# A nanobody against a RelE/ParE family toxin

The starting design is a nanobody (VHH) of 113 residues, and it has no well-defined position on its target, a type II toxin-antitoxin system RelE/ParE family toxin from Weissella confusa. All structures and binding outcomes here are computed predictions, not measurements.

Target sequence: MPGEYEVNITNAFQNDLDEIHEYLSSNFSEEVTQRVMARLIADIERLETSPRLGIPLRNFHPELNTNAMRIVSEKHIIIYEIDEHCFVIDLLRLIRGERNYIQELFSK

Starting nanobody: QVQLVESGGGLVQPGRSLRLSCAASGYTSSDIFLAWYRQAPGKQRELVASIFRSGFTVYADSVKGRFTISRDNGKNTVYLQMNSLKPEDTAVYYCNVFRTRYWGQGTQVTVSS

Co-folded model of the target and the binder:
Amino acid sequence: MPGEYEVNITNAFQNDLDEIHEYLSSNFSEEVTQRVMARLIADIERLETSPRLGIPLRNFHPELNTNAMRIVSEKHIIIYEIDEHCFVIDLLRLIRGERNYIQELFSK
Amino acid sequence: QVQLVESGGGLVQPGRSLRLSCAASGYTSSDIFLAWYRQAPGKQRELVASIFRSGFTVYADSVKGRFTISRDNGKNTVYLQMNSLKPEDTAVYYCNVFRTRYWGQGTQVTVSS
């Protein structure tokens, strides 16, 4: 289903996705890994039609000067930005929910 | 620019097999994931199978165990092997790279007795 926005998957997001897959495959069954990866794909697809599905990151971290948004997908955090002028969603980071993602955002 | 050309569809009887191919060009690196989607008349396009850069695959429940996605990076080609086809698999099948807005024409698969 084509949405109003095009998703741009950054190199950082791609590397995060590879790390999450490795983590899931090493720690969980193939069935659990497939379910989580399928849900991540589904939630990314929903952003194409519902770009404001997430919550602004500044709602949780007002000290940060950022327009980034976050959504939770299967205990993972997808960090993205909306470019409303170009109708693009930049997928920035994908982080396991138990990690300190503030450090991850600014180190990569 | 990325171009996608799907092929391999046709009319087959239930229980038979088809192998779809997608030739992708105009990109310079391995992509995050490649996917097959399908769209039946009057329905929304749905994800059928995907394959990640790592080689991991994800399938819709309705095709799990019957369909297999694979890729050949040396030929810039992704495949969908469809076994034990059912009438409900009837649809136009599309491949996609980069989650782009650009889609090919697709390839029609019709499963009918």

Numbering is sequential along each chain rather than by an antibody scheme. Mutations are always in the nanobody, and each mutant is made from and compared with the parent, the best design so far.

## Positions across the three CDRs

S50K/F56L changes two CDR2 residues, neither with a known partner. Carrying these mutations, the modelled complex appears less stable than the parent's. The nanobody's position stays uncertain, so no contact explains the loss.

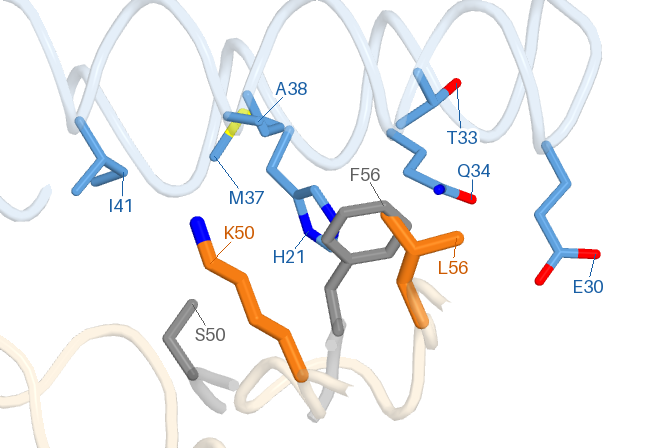
S50K/F56L with target His21, Gln34, Met37 and Ile41; in close-ups, old side chains are gray, new ones orange and target residues blue. These views use one predicted model apiece and draw its polar contacts as dashes; the text goes by what most predictions agree on, which may be fewer bonds.

V58F replaces a small CDR2 side chain that likewise has no assigned contacts. For this mutant, predicted affinity declines. The aromatic ring is much bulkier, but without a reliable pose we cannot say whether size is the cause.

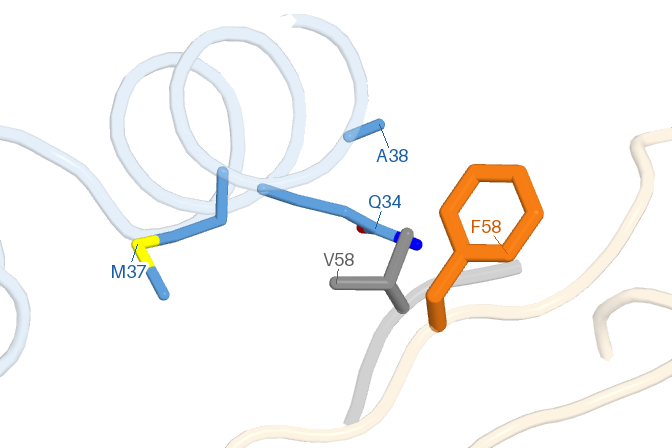
V58F with target Gln34, Met37 and Ala38.

R101V alters a CDR3 arginine with no established partner. Computed affinity decreases relative to the parent. A positive charge is gone, though the placement is too uncertain to show whether that matters.

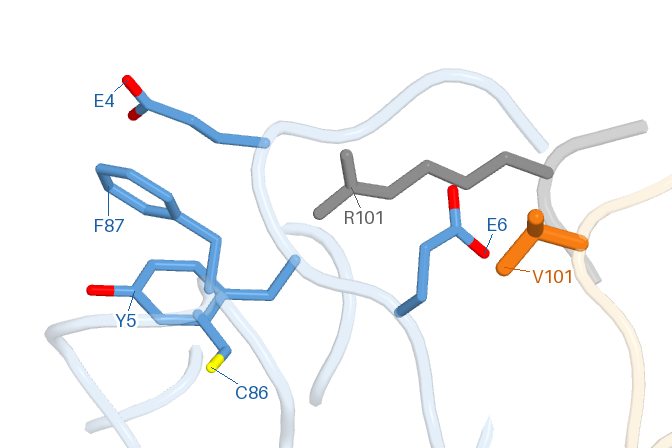
R101V with target Glu4, Tyr5 and Glu6.

F98M swaps a CDR3 ring, also without defined contacts, for a flexible hydrophobic chain. The predicted interface becomes neither clearly stronger nor weaker. A pose does emerge, with Met98 against the target's Ile41, Ile44 and Glu45, but the parent is retained.

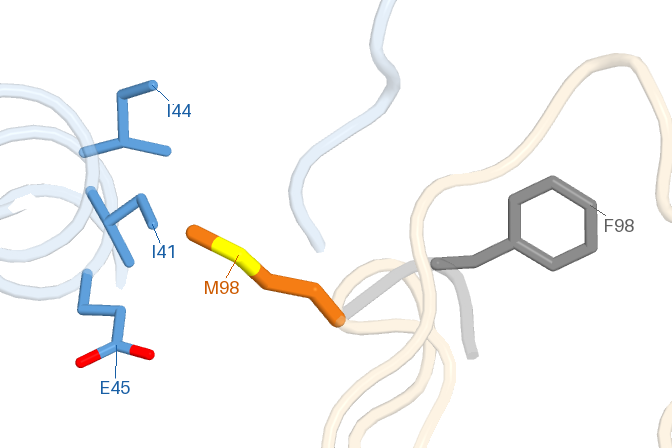
F98M with target Ile41, Ile44 and Glu45, the old binder overlaid on the new pose.

F56L/T57P/F98L changes two CDR2 neighbours and that same CDR3 ring, none with known partners. The modelled complex appears less stable than the parent's, and no dependable pose results. Proline restricts the backbone and leucine offers less surface than phenylalanine, but these effects cannot be separated.

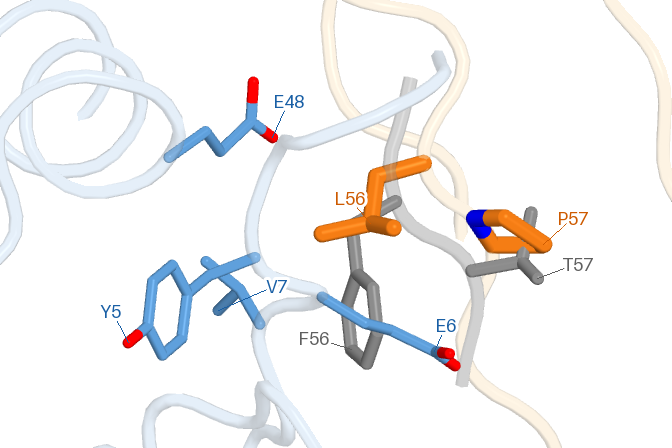
F56L/T57P with target Tyr5, Glu6, Val7 and Glu48, the old binder overlaid on the new pose.

F33N/S50Q/Y59P alters one CDR1 and two CDR2 residues whose contacts are undefined. Predicted affinity declines. Two aromatic side chains are lost together, and the pose remains too doubtful to single out a cause.

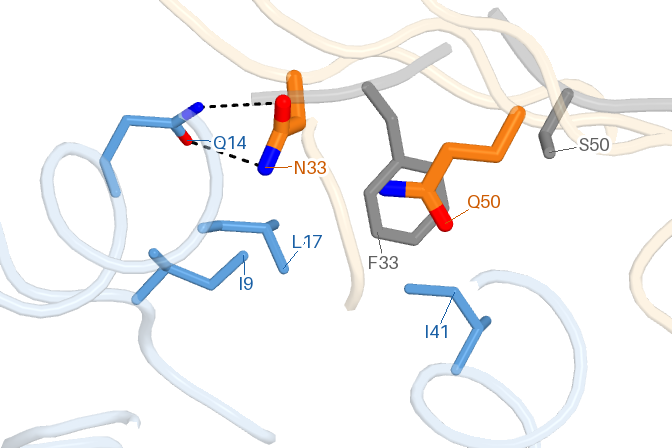
F33N/S50Q with target Ile9, Gln14, Leu17 and Ile41.

R53N replaces a CDR2 arginine, again with no assigned partner. Computed affinity falls below the parent's. Asparagine has neither arginine's reach nor its charge, although no trustworthy contacts confirm that explanation.

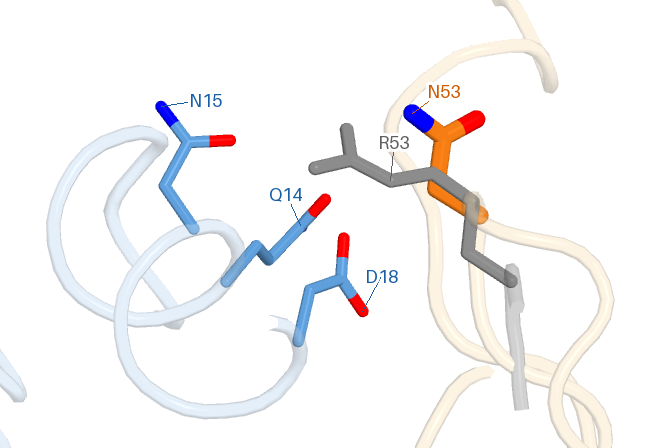
R53N with target Gln14, Asn15 and Asp18.

S54N/R99A/R101K changes a CDR2 serine and two CDR3 arginines, none with established contacts. Under these mutations, the predicted interface becomes stronger, and this mutant is the new parent.

The nanobody now has a defined position. Its Asn54 hydrogen-bonds to the target's His21. Ala99 rests against target Val7, and their backbones hydrogen-bond, while Lys101 lies against target Glu6 and bonds to the backbone of Glu4. Anchoring both a helix and a strand may be what settles the pose, but no single mutation can take the credit.

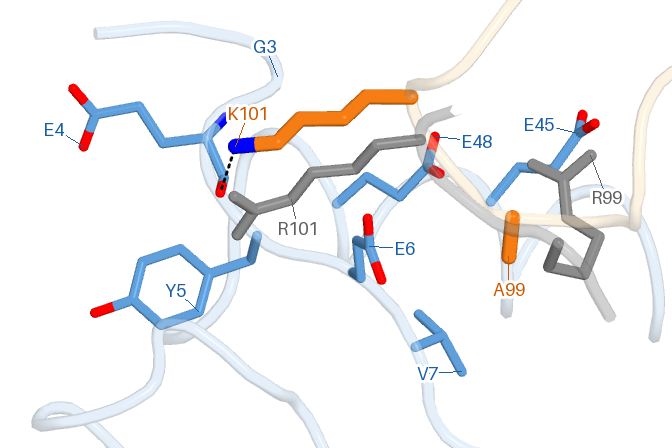
R99A/R101K with target Glu4, Glu6, Val7 and Glu45.

## The hydrophobic patch around target Ile41

F33I replaces a CDR1 ring that lies against the target's Ile9. Carrying F33I, the modelled complex appears far more stable, and the mutation is carried forward.

Ile33 touches target Ile41 instead, while the nanobody's Arg53 loses a hydrogen bond to target Gln14. These changes hardly account for so large a gain. Possibly the smaller, branched side chain lets the surrounding loops sit better on the hydrophobic surface.

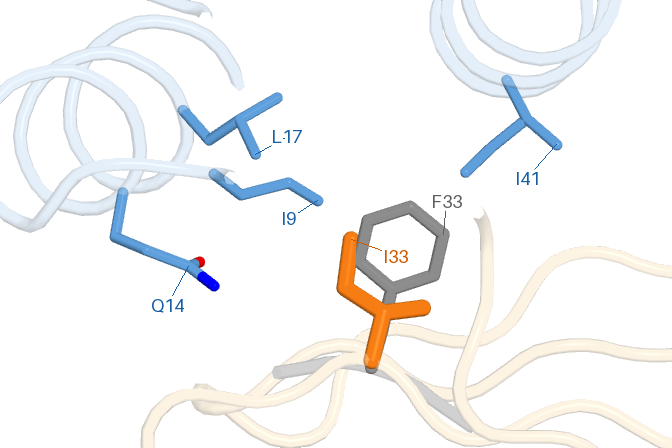
F33I with target Ile9, Gln14, Leu17 and Ile41.

F52V/K101E alters Phe52 in CDR2, which covers target Leu17, Met37 and Ile41, and Lys101, which lies against target Glu6 and hydrogen-bonds to it through backbone. Predicted affinity declines sharply.

Val52 reaches only Leu17, and the nanobody's Val58 shifts from target Met37 to Ile41. Glu101 puts a negative charge beside the negative Glu6. Lost hydrophobic cover and charge repulsion are both plausible causes.

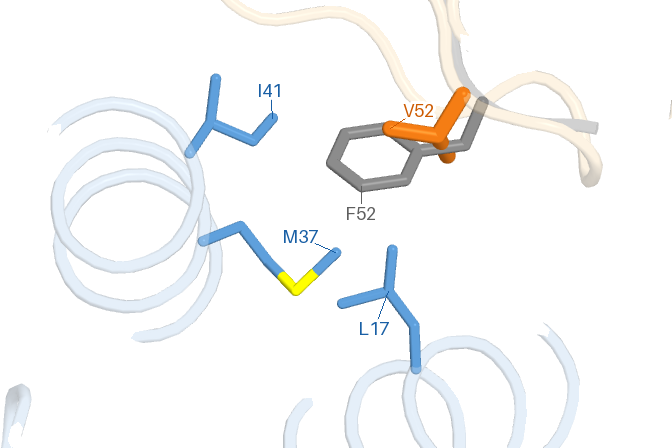
F52V with target Leu17, Met37 and Ile41.

S50T/Y59Q changes two CDR2 residues at the margin of contact: Ser50 grazes target Ile41, and Tyr59 grazes target Gln34. Computed affinity increases relative to the parent, and this mutant takes its place.

Thr50 now packs against Ile41, while Gln59 still only brushes Gln34. Threonine's extra methyl group may fill a small gap, although the two mutations are not tested separately.

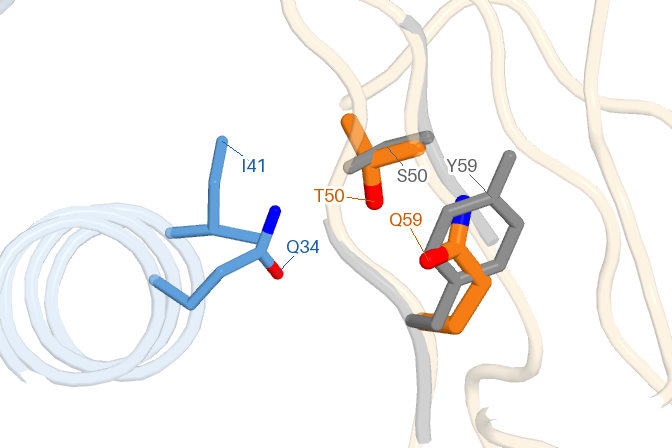
S50T/Y59Q with target Gln34 and Ile41.

## The helical face and the neighbouring strand

D31S/F56H changes Asp31 in CDR1, whose backbone hydrogen-bonds to target Gln14, and Phe56, which nestles among target His21, Thr33, Gln34 and Met37. The predicted interface becomes much weaker.

The nanobody loses its defined position. Histidine is smaller and more polar than phenylalanine and may fill this site poorly. Serine could in principle keep a backbone bond, but its share in the loss is unknown.

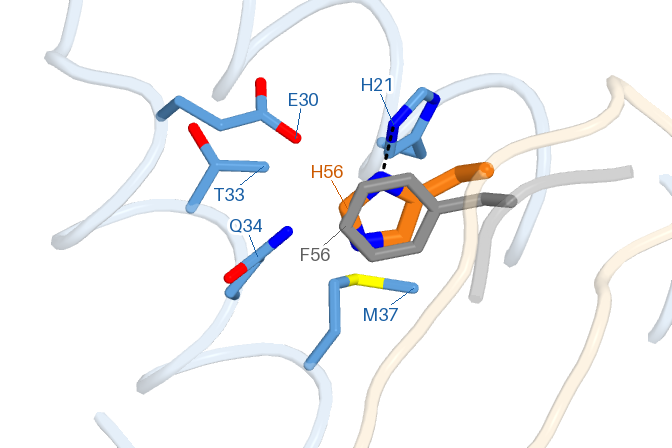
F56H with target His21, Thr33, Gln34 and Met37.

V58L/Q59Y/A99R enlarges three residues. In the parent, Val58 sits on target Met37 and Ala38, Gln59 skims Gln34, and Ala99 pairs with the backbone of Val7. The modelled complex appears less stable than the parent's.

Leu58 adds contact with Gln34, Tyr59 finds no consistent partner, and Arg99 lies against target Ile9 without the backbone pairing. Elsewhere, the nanobody's framework Tyr37 stops packing against Glu45, Thr50 leaves Ile41, and Thr57 loses its backbone bond to Gln34. Such scattered losses suggest that the added bulk shifts the whole binder.

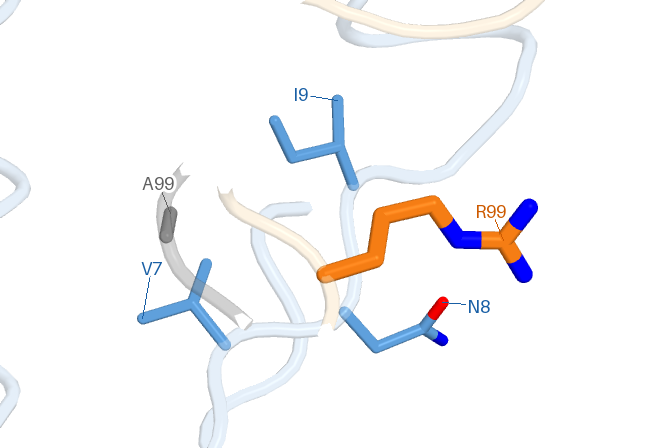
A99R with target Val7, Asn8 and Ile9, the old binder overlaid on the new pose.

R53N/V58Y/A99F revisits Val58, on target Met37 and Ala38, and Ala99, on target Val7, and also replaces Arg53. This arginine forms a salt bridge with target Asp18, hydrogen-bonds to Asn11, Asn15 and the Gln14 backbone, and lies along Gln14. Predicted affinity drops steeply.

No reliable pose remains. Asparagine is probably too short to span that polar network, consistent with the earlier result for R53N alone. The two new rings may also crowd sites that held small side chains.

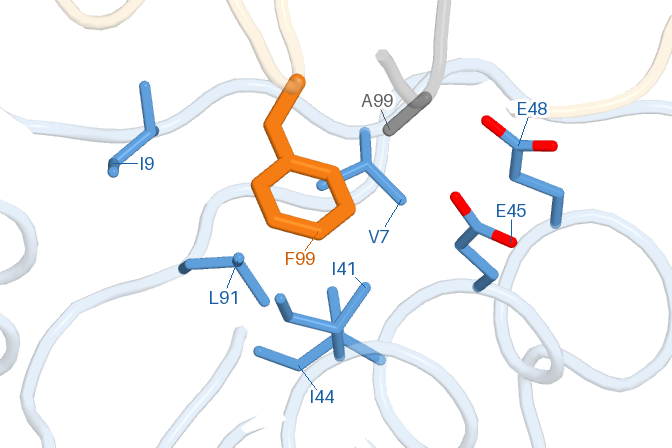
A99F with target Val7, Ile9, Ile44 and Glu48.

R53K/N54H changes the same arginine, with its network around target Asp18, along with Asn54, which hydrogen-bonds to target His21. Computed affinity falls far below the parent's.

Lys53 makes no lasting contact, His54 merely brushes Asp18, and the nanobody's Asp31 loses its backbone bond to Gln14. Positive charge alone appears insufficient here: arginine's flat guanidinium group can bridge acceptors in a way that lysine's amine cannot. The lost His21 bond may add to the damage.

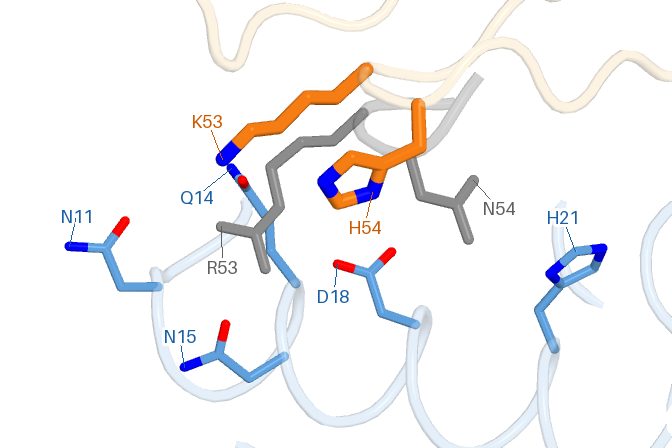
R53K/N54H with target Asn11, Gln14, Asn15, Asp18 and His21.

F98G removes the CDR3 side chain that covers target Ile41, Ile44 and Glu45. Under this single mutation, the predicted interface becomes much weaker.

Gly98 makes only glancing contact with target Ile9, and the neighbouring Ala99 loses its backbone pairing with Val7. Phe98 therefore seems both to bury hydrophobic surface and to hold CDR3 against the strand, which a flexible glycine would do poorly. Methionine, roughly neutral in the starting design, reaches the same three target residues as phenylalanine, suggesting that hydrophobic bulk matters more than the ring itself.

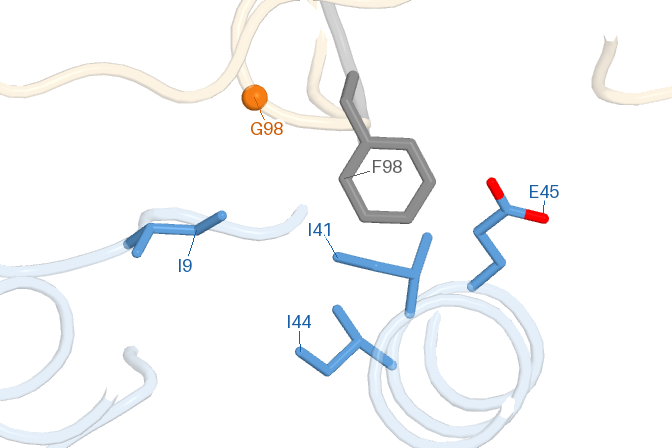
F98G with target Ile9, Ile41, Ile44 and Glu45.

## The surface around target Gln34 and Met37

D31K/F56L/T100S alters Asp31, backbone-bonded to target Gln14; Phe56, set among target His21, Thr33, Gln34 and Met37; and Thr100 in CDR3, which lightly touches target Glu6, Val7 and Glu48. The modelled complex appears far less stable than the parent's.

The pose becomes uncertain. Leucine is hydrophobic but lacks the ring's broad face, which may matter here. The charge reversal at position 31 or the trimming of position 100 could also contribute.

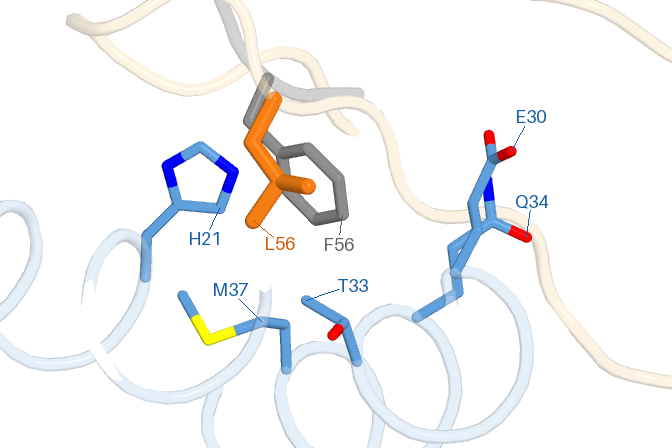
F56L with target His21, Thr33, Gln34 and Met37.

D31E/F56G/T57L changes Asp31 and Phe56 again, with those same contacts, plus Thr57, whose backbone hydrogen-bonds to target Gln34. Predicted affinity declines sharply.

Once more the nanobody has no settled position. Glu31 keeps the negative charge, so removal of the Phe56 side chain is the more obvious suspect. Still, each mutant of this parent that changes position 56 also changes position 31, so neither effect is isolated.

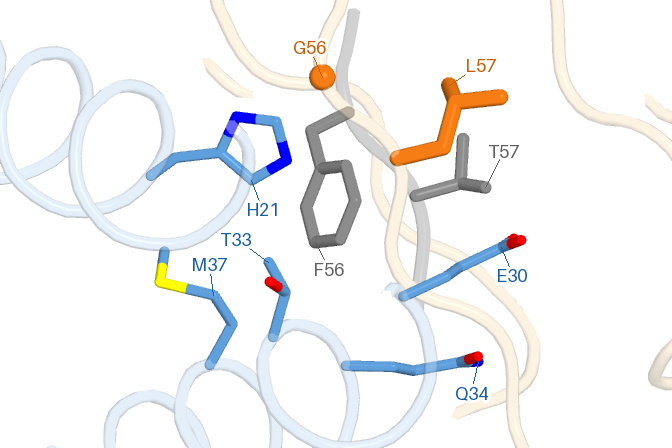
F56G/T57L with target His21, Thr33, Gln34 and Met37.

V58Q/Q59R replaces Val58, which rests on target Met37 and Ala38, and Gln59, which just reaches target Gln34. Computed affinity decreases greatly relative to the parent.

Gln58 keeps valine's contacts and adds a hydrogen bond to the Gln34 backbone, while Arg59 remains peripheral. The nanobody's Asn54 gains contact with target Asp18, but Thr50 comes away from Ile41. The contacts explain the size of the drop poorly. Burying a polar amide on a hydrophobic surface may cost more than its hydrogen bond returns.

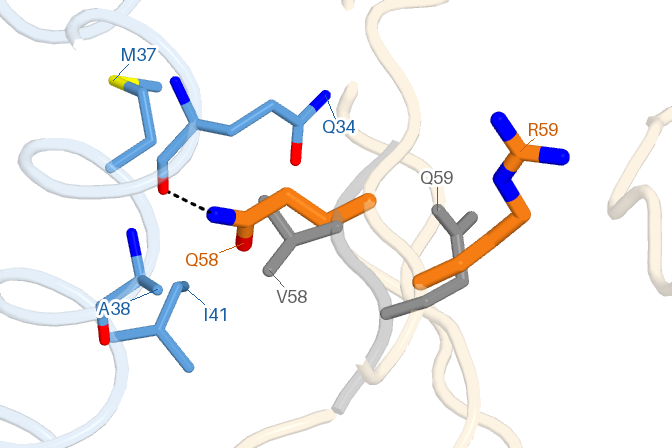
V58Q/Q59R with target Gln34, Met37, Ala38 and Ile41.

## What this target wants from a binder

The best design overall carries F33I/S50T/S54N/Y59Q/R99A/R101K. It is predicted to bind far better than the starting design, with a confidently modelled interface.

Final nanobody: QVQLVESGGGLVQPGRSLRLSCAASGYTSSDIILAWYRQAPGKQRELVATIFRNGFTVQADSVKGRFTISRDNGKNTVYLQMNSLKPEDTAVYYCNVFATKYWGQGTQVTVSS

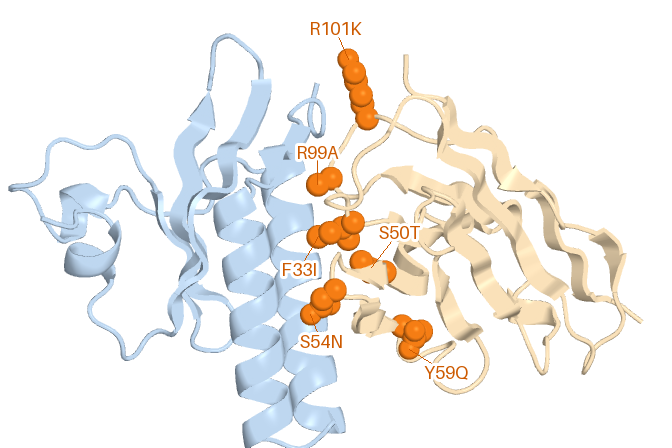
The whole final complex, with the target pale blue, the binder pale orange and side chains that differ from the start as orange spheres.

The predictions favor hydrophobic cover of the target's helices around Leu17, Met37, Ile41 and Ile44. The nanobody supplies this with large side chains at Phe52, Phe56 and Phe98 and compact ones at Thr50 and Val58. Isoleucine is strongly favored over phenylalanine at position 33, although it is not among the final model's clear contacts and may act indirectly.

Around that patch, they favor well-matched polar groups: Arg53 for the target's Asn11, Gln14, Asn15 and Asp18, Asn54 for His21, and framework Tyr37 for Glu45. The backbones of the nanobody's Asp31 and Thr57 bond to target Gln14 and Gln34. Along the strand, the favored design has a small Ala99 pairing with target Val7 and a positive Lys101 beside Glu6.

They disfavor stripping the side chain from position 98, replacing Arg53 and enlarging Val58. On the evidence of combined mutations only, they also disfavor shrinking Phe52 or Phe56, adding bulk at position 99 and placing a negative charge at position 101.